Client: My target is an HPt domain-containing protein from saccharomyceta, possibly just one domain of it: MAPTTTTKTKAVEDPPKETPPKKLSEMGEVIDKATFDQILEMDDDEDMDFSKGIVYGFFDQAETTFEKMDKALEDKDLDELSSLGHFLKGSSATLGLKKVKDHCEKIQHYGAGKDETGTVDEPDEEKSLKHIKETLVEVKKDYKEVEKFLRSYYGETKSPEVTSPSSK

The starting antibody Fv is: VH: QITLKESGPTLVKPTQTLTLTCTVSGFSLTSDFVNWIRQPPGKALEWLGVIFWDDLTTYNAAFMSRLTITKDNSKNQVVLTMNNMDPVDTATYYCARLKRTRDGARTDYWGQGTLVTVSS VL: DIQMTQSPSSLSASVGDRVTITCKASQDIRKHLAWYQQKPGKAPKLLIYDSSTRFTGVPDRFSGSGYGTDFTFTISSLQPEDIATYFCQQLKSPTLTFGQGTKLEIK

Modelled complex:
Amino acid sequence: MAPTTTTKTKAVEDPPKETPPKKLSEMGEVIDKATFDQILEMDDDEDMDFSKGIVYGFFDQAETTFEKMDKALEDKDLDELSSLGHFLKGSSATLGLKKVKDHCEKIQHYGAGKDETGTVDEPDEEKSLKHIKETLVEVKKDYKEVEKFLRSYYGETKSPEVTSPSSK
Amino acid sequence: QITLKESGPTLVKPTQTLTLTCTVSGFSLTSDFVNWIRQPPGKALEWLGVIFWDDLTTYNAAFMSRLTITKDNSKNQVVLTMNNMDPVDTATYYCARLKRTRDGARTDYWGQGTLVTVSS
Amino acid sequence: DIQMTQSPSSLSASVGDRVTITCKASQDIRKHLAWYQQKPGKAPKLLIYDSSTRFTGVPDRFSGSGYGTDFTFTISSLQPEDIATYFCQQLKSPTLTFGQGTKLEIK
């Protein structure tokens, strides 16, 4: 009497397990599917709870990191901004979040007194802070788009912006 | 031979930050993961957090405001940082390998543990 | 958060007895449960994973069973060296919570 497995959600459109929805494949410019698939390989044959827990843990960390970046900008703490950019770059790269990773790398370089490529010195700290401020606006936008997509992918309809750290 | 070993200070004053390093051998931090678990004297195991790949972590909610786990794959090291230590944080701290396969996950190899005392 | 509740908190038994310890999960964890033995002054050791699979080198007297929320760990014939505290752990979600432990003593 529970037709959820045989009717419209699974029998017609998608394979019955772990295969990402067609929306993920269509959003390839924001998520590298080949990279994200390594996360999905940690799930067993019956559900995606383990990968979901990893991804949702990333959301909590990203939110906290953005708050720390805002504070570090206020404090003009370039070393902290470089460290935070480096941290979020790594986790974003592992999930295949191309735009988020690229913006975090720029923040890392600007915080280290370099240009966006990391190869040319930028001795003007106020110029570096300005670039980080601008980049932080863009990374937050890209992050929000990816968060919304991934919450939909895992079947969640709850408001993702009601935040506390990893509260499950 | 798979080994994990915790190192760091054994005495910390209240309000200070604890930093512990787990050095691993016999497996790669790019394919297997590391938990941190603690045990106050005479009490139960408390899971603190786990680090997957580069900087993907899940934390126990009770500790996440002051706990950071990081790693350096090239040095085979996983680092626990816990801010604002209090005497109730006195415990033996363990790092342990999380092995994940298609069939499931297990915490199969543990370090010997290091006792951290938080006292004035 | 998945809570793990062990029963009993402690027990005493004689050499040769059959010992049973239970672990209850606050939600369905299917088979994703492990059992650990911790002898006094030592780090824990993995005995059982996936509810019933013995880890390498673990004697046959140790066994586990269960699926979903209710899990059982059994020592078929208690030996003197089995004095320890036993813990369960869920591994269904990456918040890898432990039960509170069961202290086993010899009468």
């Amino acid at each position: 009497m529970a037709p959820t497995t045989t009717t419209k959600t699974k029998a017609v459109e998608d394979p019955p397990k772990e295969t990402p929805p067609k929306k993920l494949s269509e959003m390839g410019e924001v998520i590298d599917k080949a990279t994200f698939d390594q996360i999905l390989e940690m799930d067993d044959d019956e559900d995606m709870d383990f990968s979901k827990g990893i991804v949702y843990g990333f959301f909590d960390q990203a939110e906290t990191t953005f708050e720390k970046m805002d504070k570090a900008l206020e404090d003009k703490d370039l070393d902290e901004l470089s460290s935070l950019g480096h941290f979020l770059k790594g986790s974003s790269a592992t999930l295949g979040l191309k735009k988020v990773k690229d913006h975090c790398e720029k923040i890392q370089h600007y915080g280290a007194g370099k240009d966006e490529t990391g190869t040319v010195d930028e001795p003007d700290e106020e110029k570096s802070l300005k670039h980080i401020k601008e980049t932080l606006v863009e990374v937050k936008k890209d992050y929000k788009e990816v968060e919304k997509f991934l919450r939909s992918y895992y079947g969640e309809t709850k408001s993702p912006e009601v935040t506390s750290p990893s509260s499950k | 031979q798979i080994t994990l070993k915790e190192s760091g200070p054994t005495l910390v004053k209240p309000t200070q930050t604890l930093t512990l390093t787990c050095t691993v051998s016999g497996f790669s931090l790019t394919s297997d993961f590391v938990n941190w678990i603690r045990q106050p004297p005479g009490k139960a195991l408390e899971w603190l957090g786990v680090i997957f790949w580069d900087d993907l972590t899940t934390y126990n909610a009770a500790f996440m405001s002051r706990l950071t786990i990081t790693k350096d794959n090239s040095k085979n090291q996983v680092v626990l940082t816990m801010n604002n230590m209090d005497p109730v944080d006195t415990a033996t701290y363990y790092c342990a390998r999380l092995k994940r396969t298609r069939d499931g996950a297990r915490t199969d190899y543990w370090g010997q543990g290091t006792l951290v005392t938080v006292s004035s | 958060d998945i809570q793990m509740t062990q029963s009993p908190s402690s027990l005493s038994a004689s050499v040769g007895d059959r010992v049973t310890i239970t672990c209850k999960a606050s939600q369905d964890i299917r088979k994703h449960l492990a059992w650990y033995q911790q002898k006094p002054g030592k780090a824990p050791k993995l005995l059982i994973y996936d509810s019933s699979t013995r880890f390498t080198g673990v004697p046959d007297r140790f066994s586990g069973s269960g699926y979903g929320t209710d899990f059982t760990f059994t020592i078929s014939s208690l030996q003197p060296e089995d004095i320890a505290t036993y813990f369960c752990q869920q591994l269904k979600s990456p918040t890898l919570t432990f039960g509170q432990g069961t202290k086993l003593e010899i009468k």

What is the site like?

Consultant: Target helices present nonpolar M42, F50 and I54 beside an acidic loop, D43 to D47. Antibody residues carry HC or LC for heavy or light chain, and numbering is sequential along each chain. Nothing here is assayed; structures and binding effects are all computed.

Client: The first candidate has HC F to Y at position 33 and LC P to M at position 94. The phenylalanine touches target M42, the proline target F50, G53 and I54. Does binding drop?

Consultant: Yes, predicted binding drops sharply, so the start remains the current lead. No reliable bound arrangement emerges, leaving the cause unclear.

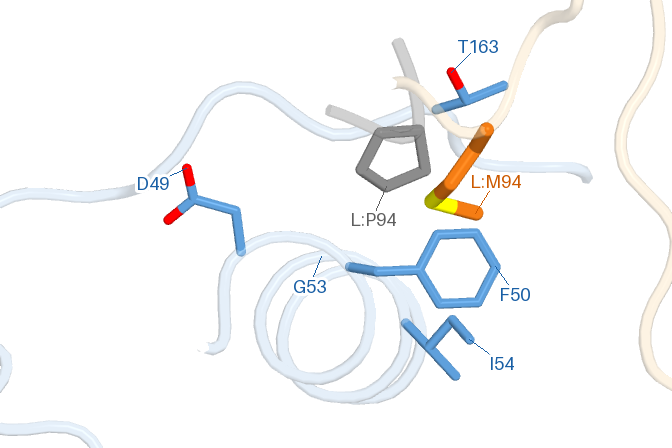
LC P to M at position 94, old side chain gray and new orange, with target residues including F50, G53 and I54 in blue. Throughout, dashed lines are the polar contacts of just the one model drawn; the description keeps to bonds found in a majority of the models.

Client: LC S93 grazes target F50. True or false: with S to V at position 93, the antibody binds less well.

Consultant: False; it is predicted to bind better, and this becomes the current lead. Valine rests against target D49, so a little extra packing may help.

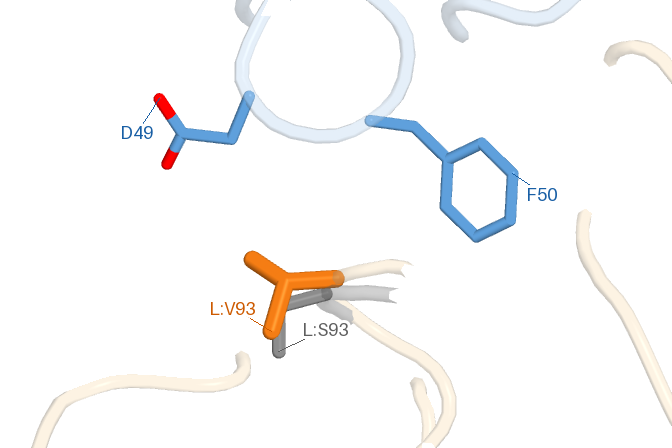
LC S to V at position 93, with target D49 and F50.

Client: Take HC L to Y at position 56 with LC L to D at position 91. The first leucine contacts target I54, F58, T94 and L95; the second brushes target F50. Would these mutations disrupt binding?

Consultant: Yes, modelled binding is badly disrupted. Tyrosine keeps those neighbours and adds target S91, but HC T57 loses its hydrogen bond to target Q61, and LC P94 leaves target I54. Extra bulk or a charge beside target F50 could be responsible.

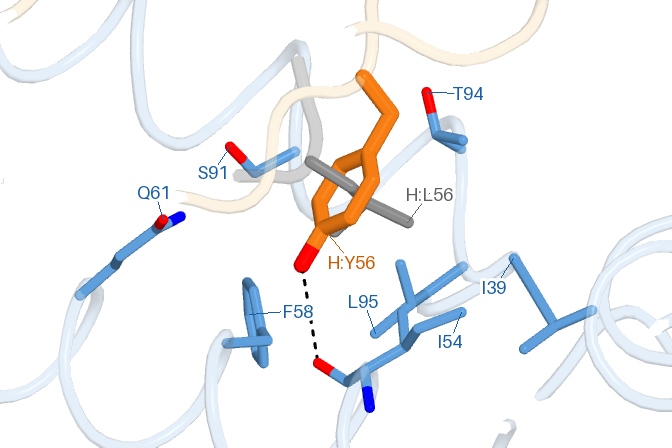
HC L to Y at position 56, with target residues including I54, F58, T94 and L95.

Client: LC P94 lies against target F50, G53 and I54. Would I regret ordering P to S at position 94?

Consultant: Probably; predicted binding gets worse. Serine keeps only target F50, and seems too small and polar for this patch.

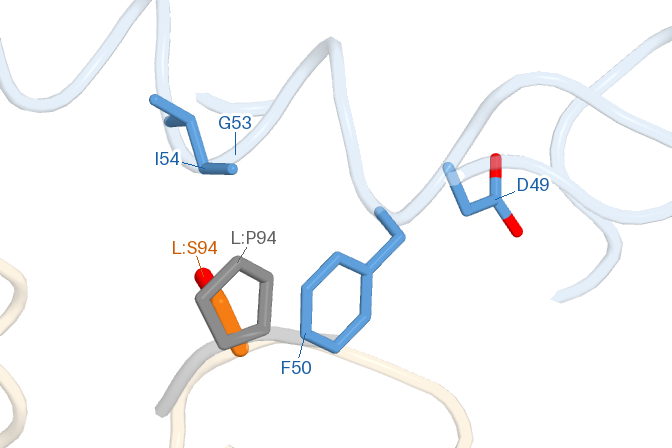
LC P to S at position 94, with target D49, F50, G53 and I54.

Client: Judge LC V to G at position 93 plus LC P to V at position 94, replacing residues that touch target D49 and that same patch, respectively. Does binding drop?

Consultant: No, it holds steady in the prediction, and the current lead stays. Glycine only skims target F50, while valine preserves proline's contacts and HC W53 gains target F50 and I54. That may offset the lost packing on target D49.

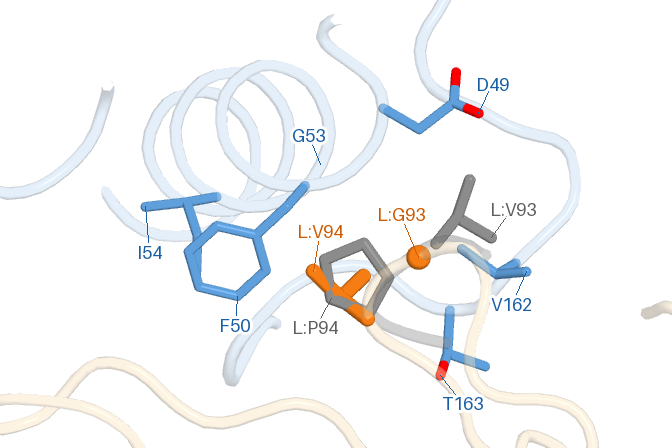
LC V to G at position 93 and P to V at position 94, with target residues including D49, F50 and I54.

Client: True or false: LC P to A at position 94, on that patch again, weakens binding.

Consultant: True, it is expected to bind less well. Alanine reaches target F50 and G53 but misses I54, suggesting that nonpolar character needs enough reach too.

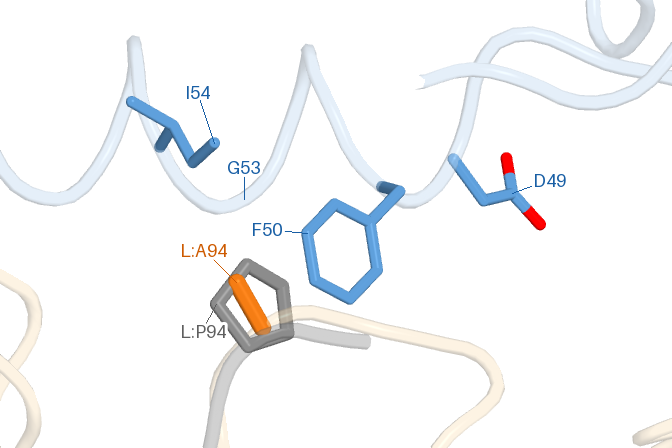
LC P to A at position 94, with target D49, F50, G53 and I54.

Client: HC R102 forms a salt bridge with target D45. Would R to Y at position 102 disrupt binding?

Consultant: Yes, computed binding suffers. Tyrosine merely grazes target D43, D44 and D45; this acidic loop probably prefers a positive partner.

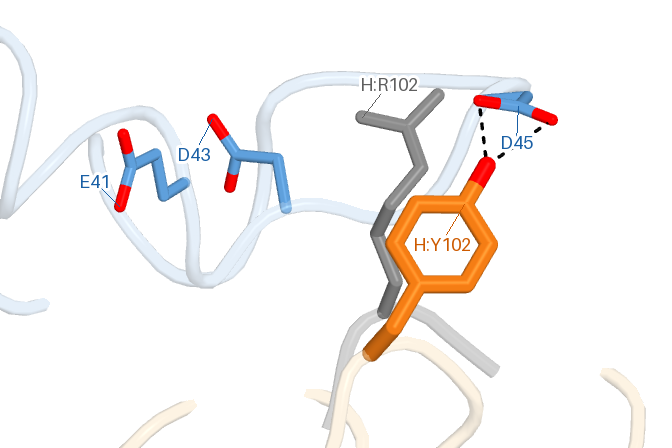
HC R to Y at position 102, with target E41, D43 and D45.

Client: LC R30 pairs with the charges of target D44, E46 and D47. Is R to K at position 30 an order I'd regret?

Consultant: Not really; predicted binding is about unchanged, though the current lead keeps arginine. Lysine bridges only to target D47, so retaining positive charge may suffice.

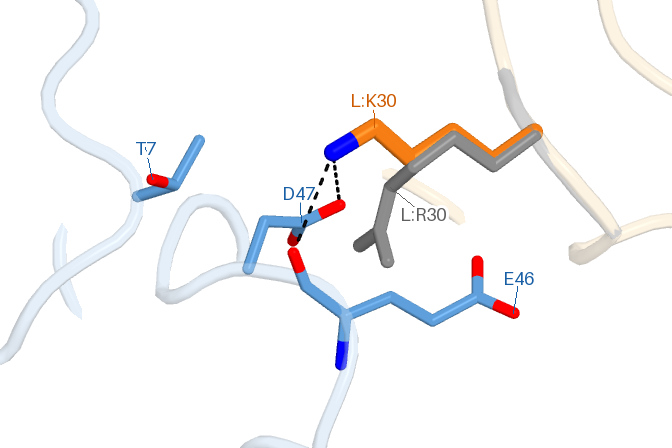
LC R to K at position 30, the old antibody overlaid on the new pose, with target T7, E46 and D47.

Client: Judge HC F to I at position 33 with LC P to N at position 94. The originals cover target M42 and the F50 patch. Does binding fall?

Consultant: Yes, the prediction falls steeply. There is no dependable complex to inspect, and neither mutation can be blamed alone.

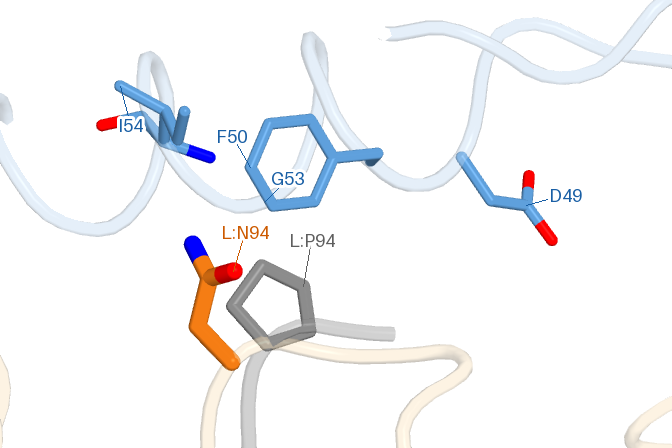
LC P to N at position 94, with target D49, F50, G53 and I54.

Client: Next come HC L to F at position 98 and HC G to S at position 104, where neither original steadily touches the target. True or false: binding weakens.

Consultant: False; modelled binding improves, and both enter the current lead. Phenylalanine meets target F50, while serine makes no steady contact. HC R100 gains a salt bridge to target D44, and HC W53 and HC R102 reach target Q38 and E41, respectively. Aromatic packing is a plausible reason, but neither mutation is tried alone.

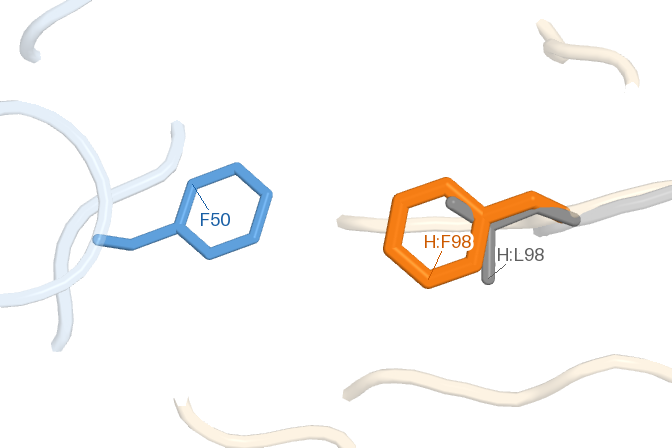
HC L to F at position 98, with target F50.

Client: HC R102 now touches target E41, hydrogen-bonds to the D43 backbone and bridges to D45. Would R to K at position 102 disrupt binding?

Consultant: No, predicted binding looks undisturbed; the current lead stands. Lysine keeps the bridge to target D45, apparently the important part, and HC S65 gains a backbone hydrogen bond to target K68.

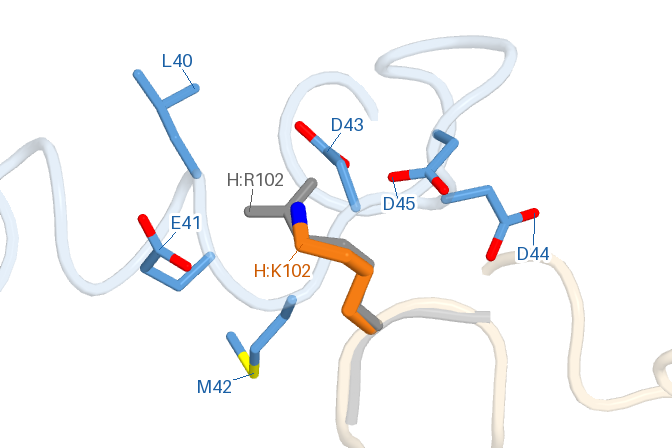
HC R to K at position 102, with target L40 through D45.

Client: HC R100 lies against target M42 and F50, hydrogen-bonds to the M42 backbone and bridges to D44. Would I regret R to T at position 100?

Consultant: Probably; computed binding gets far worse. Threonine retains only packing on target M42, and HC F33 and HC R102 lose contacts too. The long arginine seems to support its neighbours.

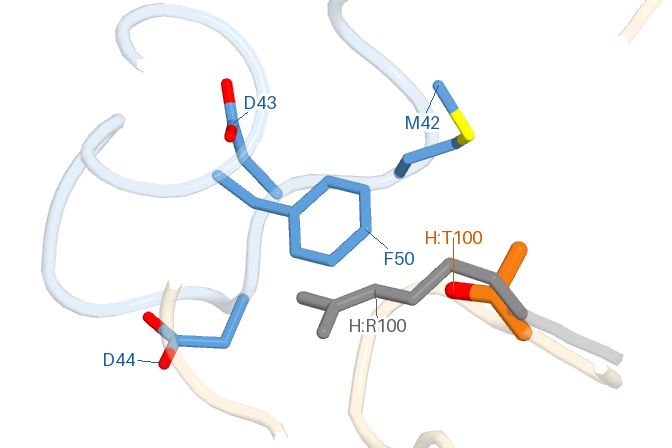
HC R to T at position 100, with target M42, D43, D44 and F50.

Client: Judge HC R to L at position 100, with those same contacts at stake. Does binding drop?

Consultant: Yes, predicted binding drops, though less drastically. Leucine touches both target M42 and F50 but makes neither polar bond, suggesting that arginine's hydrocarbon stem and charged tip both contribute.

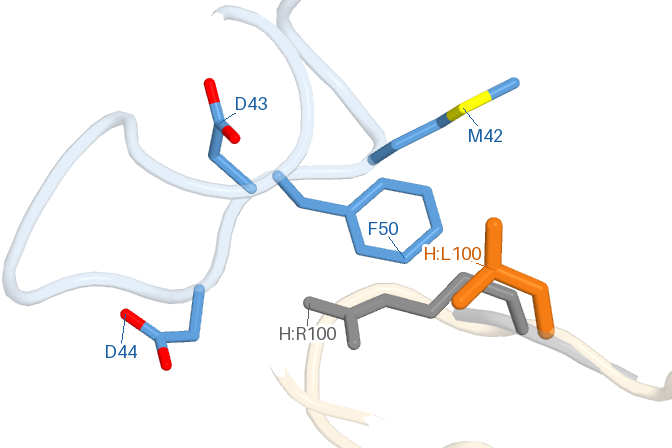
HC R to L at position 100, with target M42, D43, D44 and F50.

Client: Consider HC D to G at position 54 and LC L to T at position 96, both replacing residues without steady target contact. True or false: this candidate binds less well.

Consultant: False; it is predicted to bind better and becomes the current lead. Glycine brushes target T94, threonine has no steady contact, and HC Y59 gains a backbone hydrogen bond to target Q61. Glycine might let its loop settle, but the contacts do not assign the credit.

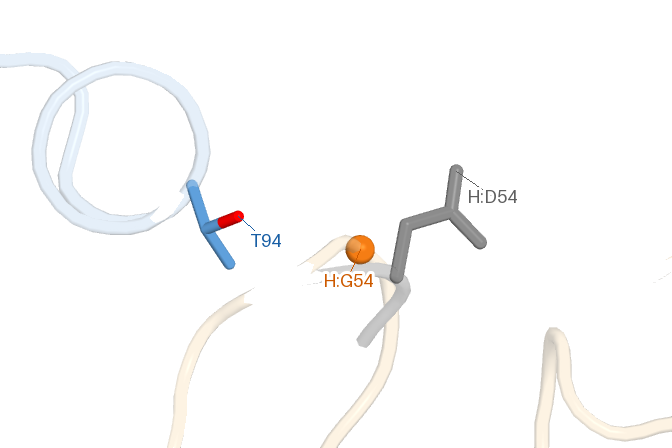
HC D to G at position 54, with target T94.

Client: HC D55 touches target G90 and makes a backbone hydrogen bond to target T94, while HC R102 holds the acidic loop. Would D to E at position 55 with R to K at position 102 disrupt binding?

Consultant: No, modelled binding is about level, and neither is carried forward. Glutamate keeps aspartate's contacts and lysine still bridges to target D45, as seems reasonable for swaps that preserve charge.

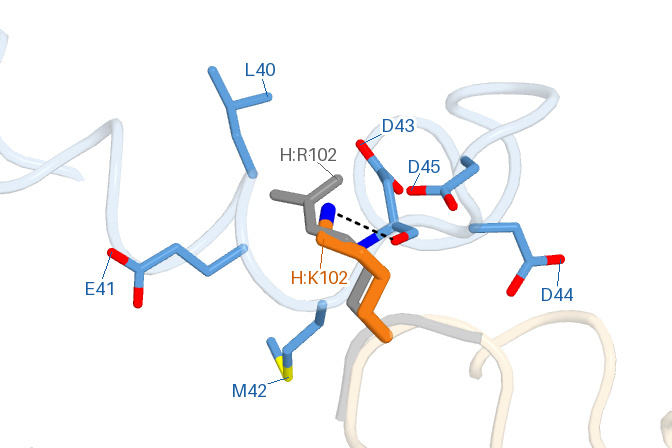
HC R to K at position 102, with target L40 through D45.

Client: HC G54 skims target T94, and LC P94 covers the target's F50 patch. Would I regret ordering G to R at position 54 with P to N at position 94?

Consultant: Probably; expected binding worsens. Arginine grazes target G90 and T94, while asparagine keeps the patch and hydrogen-bonds to the target G53 backbone. HC F52 loses target M42, and HC Y59 loses target Q61, though HC T57 bonds there instead. Either lost loop flexibility or polarity on the patch could explain it.

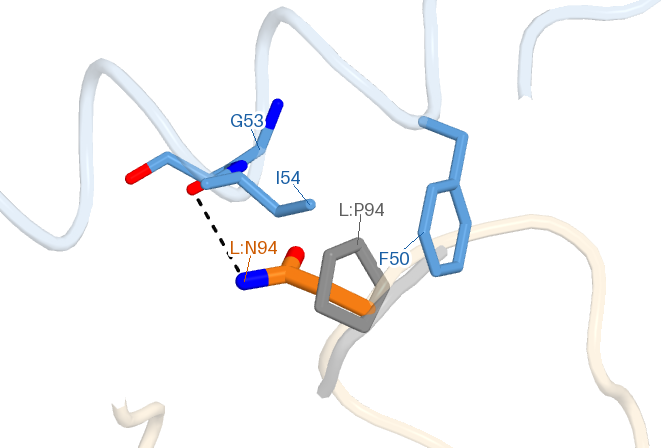
LC P to N at position 94, with target F50, G53 and I54.

Client: LC H32 touches and hydrogen-bonds to target D44. Judge H to R at position 32: does binding drop?

Consultant: No, predicted binding holds steady, so histidine stays. Arginine forms a salt bridge with target D44 and new hydrogen bonds appear elsewhere, but HC F52 and HC Y59 lose contacts, perhaps cancelling the gain.

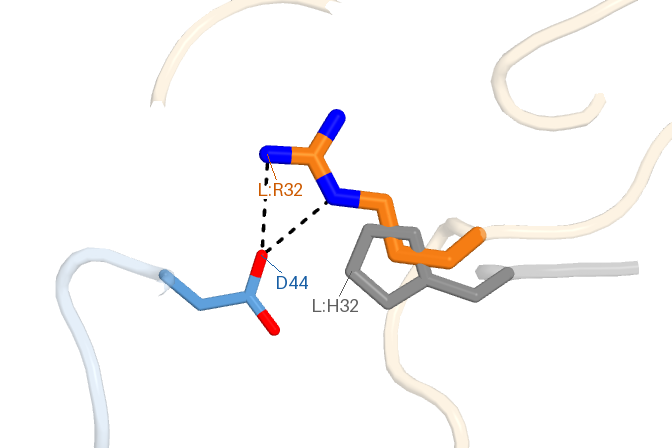
LC H to R at position 32, with target D44.

Client: Which candidate is best overall?

Consultant: The one combining HC D to G at position 54, L to F at position 98 and G to S at position 104 with LC S to V at position 93 and L to T at position 96. Its predicted binding is far better than the start's, with a confidently modelled interface.

Its sequence is: VH: QITLKESGPTLVKPTQTLTLTCTVSGFSLTSDFVNWIRQPPGKALEWLGVIFWGDLTTYNAAFMSRLTITKDNSKNQVVLTMNNMDPVDTATYYCARFKRTRDSARTDYWGQGTLVTVSS VL: DIQMTQSPSSLSASVGDRVTITCKASQDIRKHLAWYQQKPGKAPKLLIYDSSTRFTGVPDRFSGSGYGTDFTFTISSLQPEDIATYFCQQLKVPTTTFGQGTKLEIK

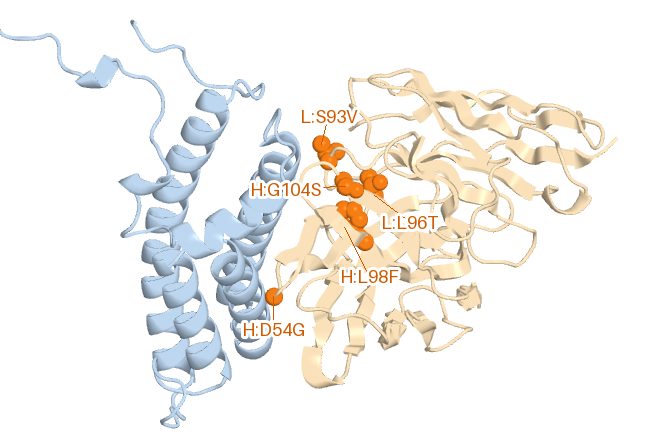
The whole final complex, target pale blue and antibody pale orange, with side chains that differ from the start as orange spheres.

Client: So what does this target want from a binder?

Consultant: The predictions favor nonpolar cover over target M42, F50 and I54, supplied by aromatic HC F33, F52, W53 and F98, along with HC L56. LC position 94 suits a compact nonpolar residue reaching target I54: proline, or valine in the one pairing tried. Backbone hydrogen bonds from HC D55, T57 and Y59 add attachment at target T94 and Q61.

They also favor positive charge facing the acidic loop, from HC positions 100 and 102 and LC positions 30 and 92. Arginine does best at HC position 100, where it both packs and bonds, while lysine also serves at HC position 102 and LC position 30.

Avoid neutral replacements for those two HC arginines, and serine or alanine at LC position 94. Be wary of replacing HC F33, enlarging HC L56 or putting an acid at LC position 91, though those warnings rest on paired mutations.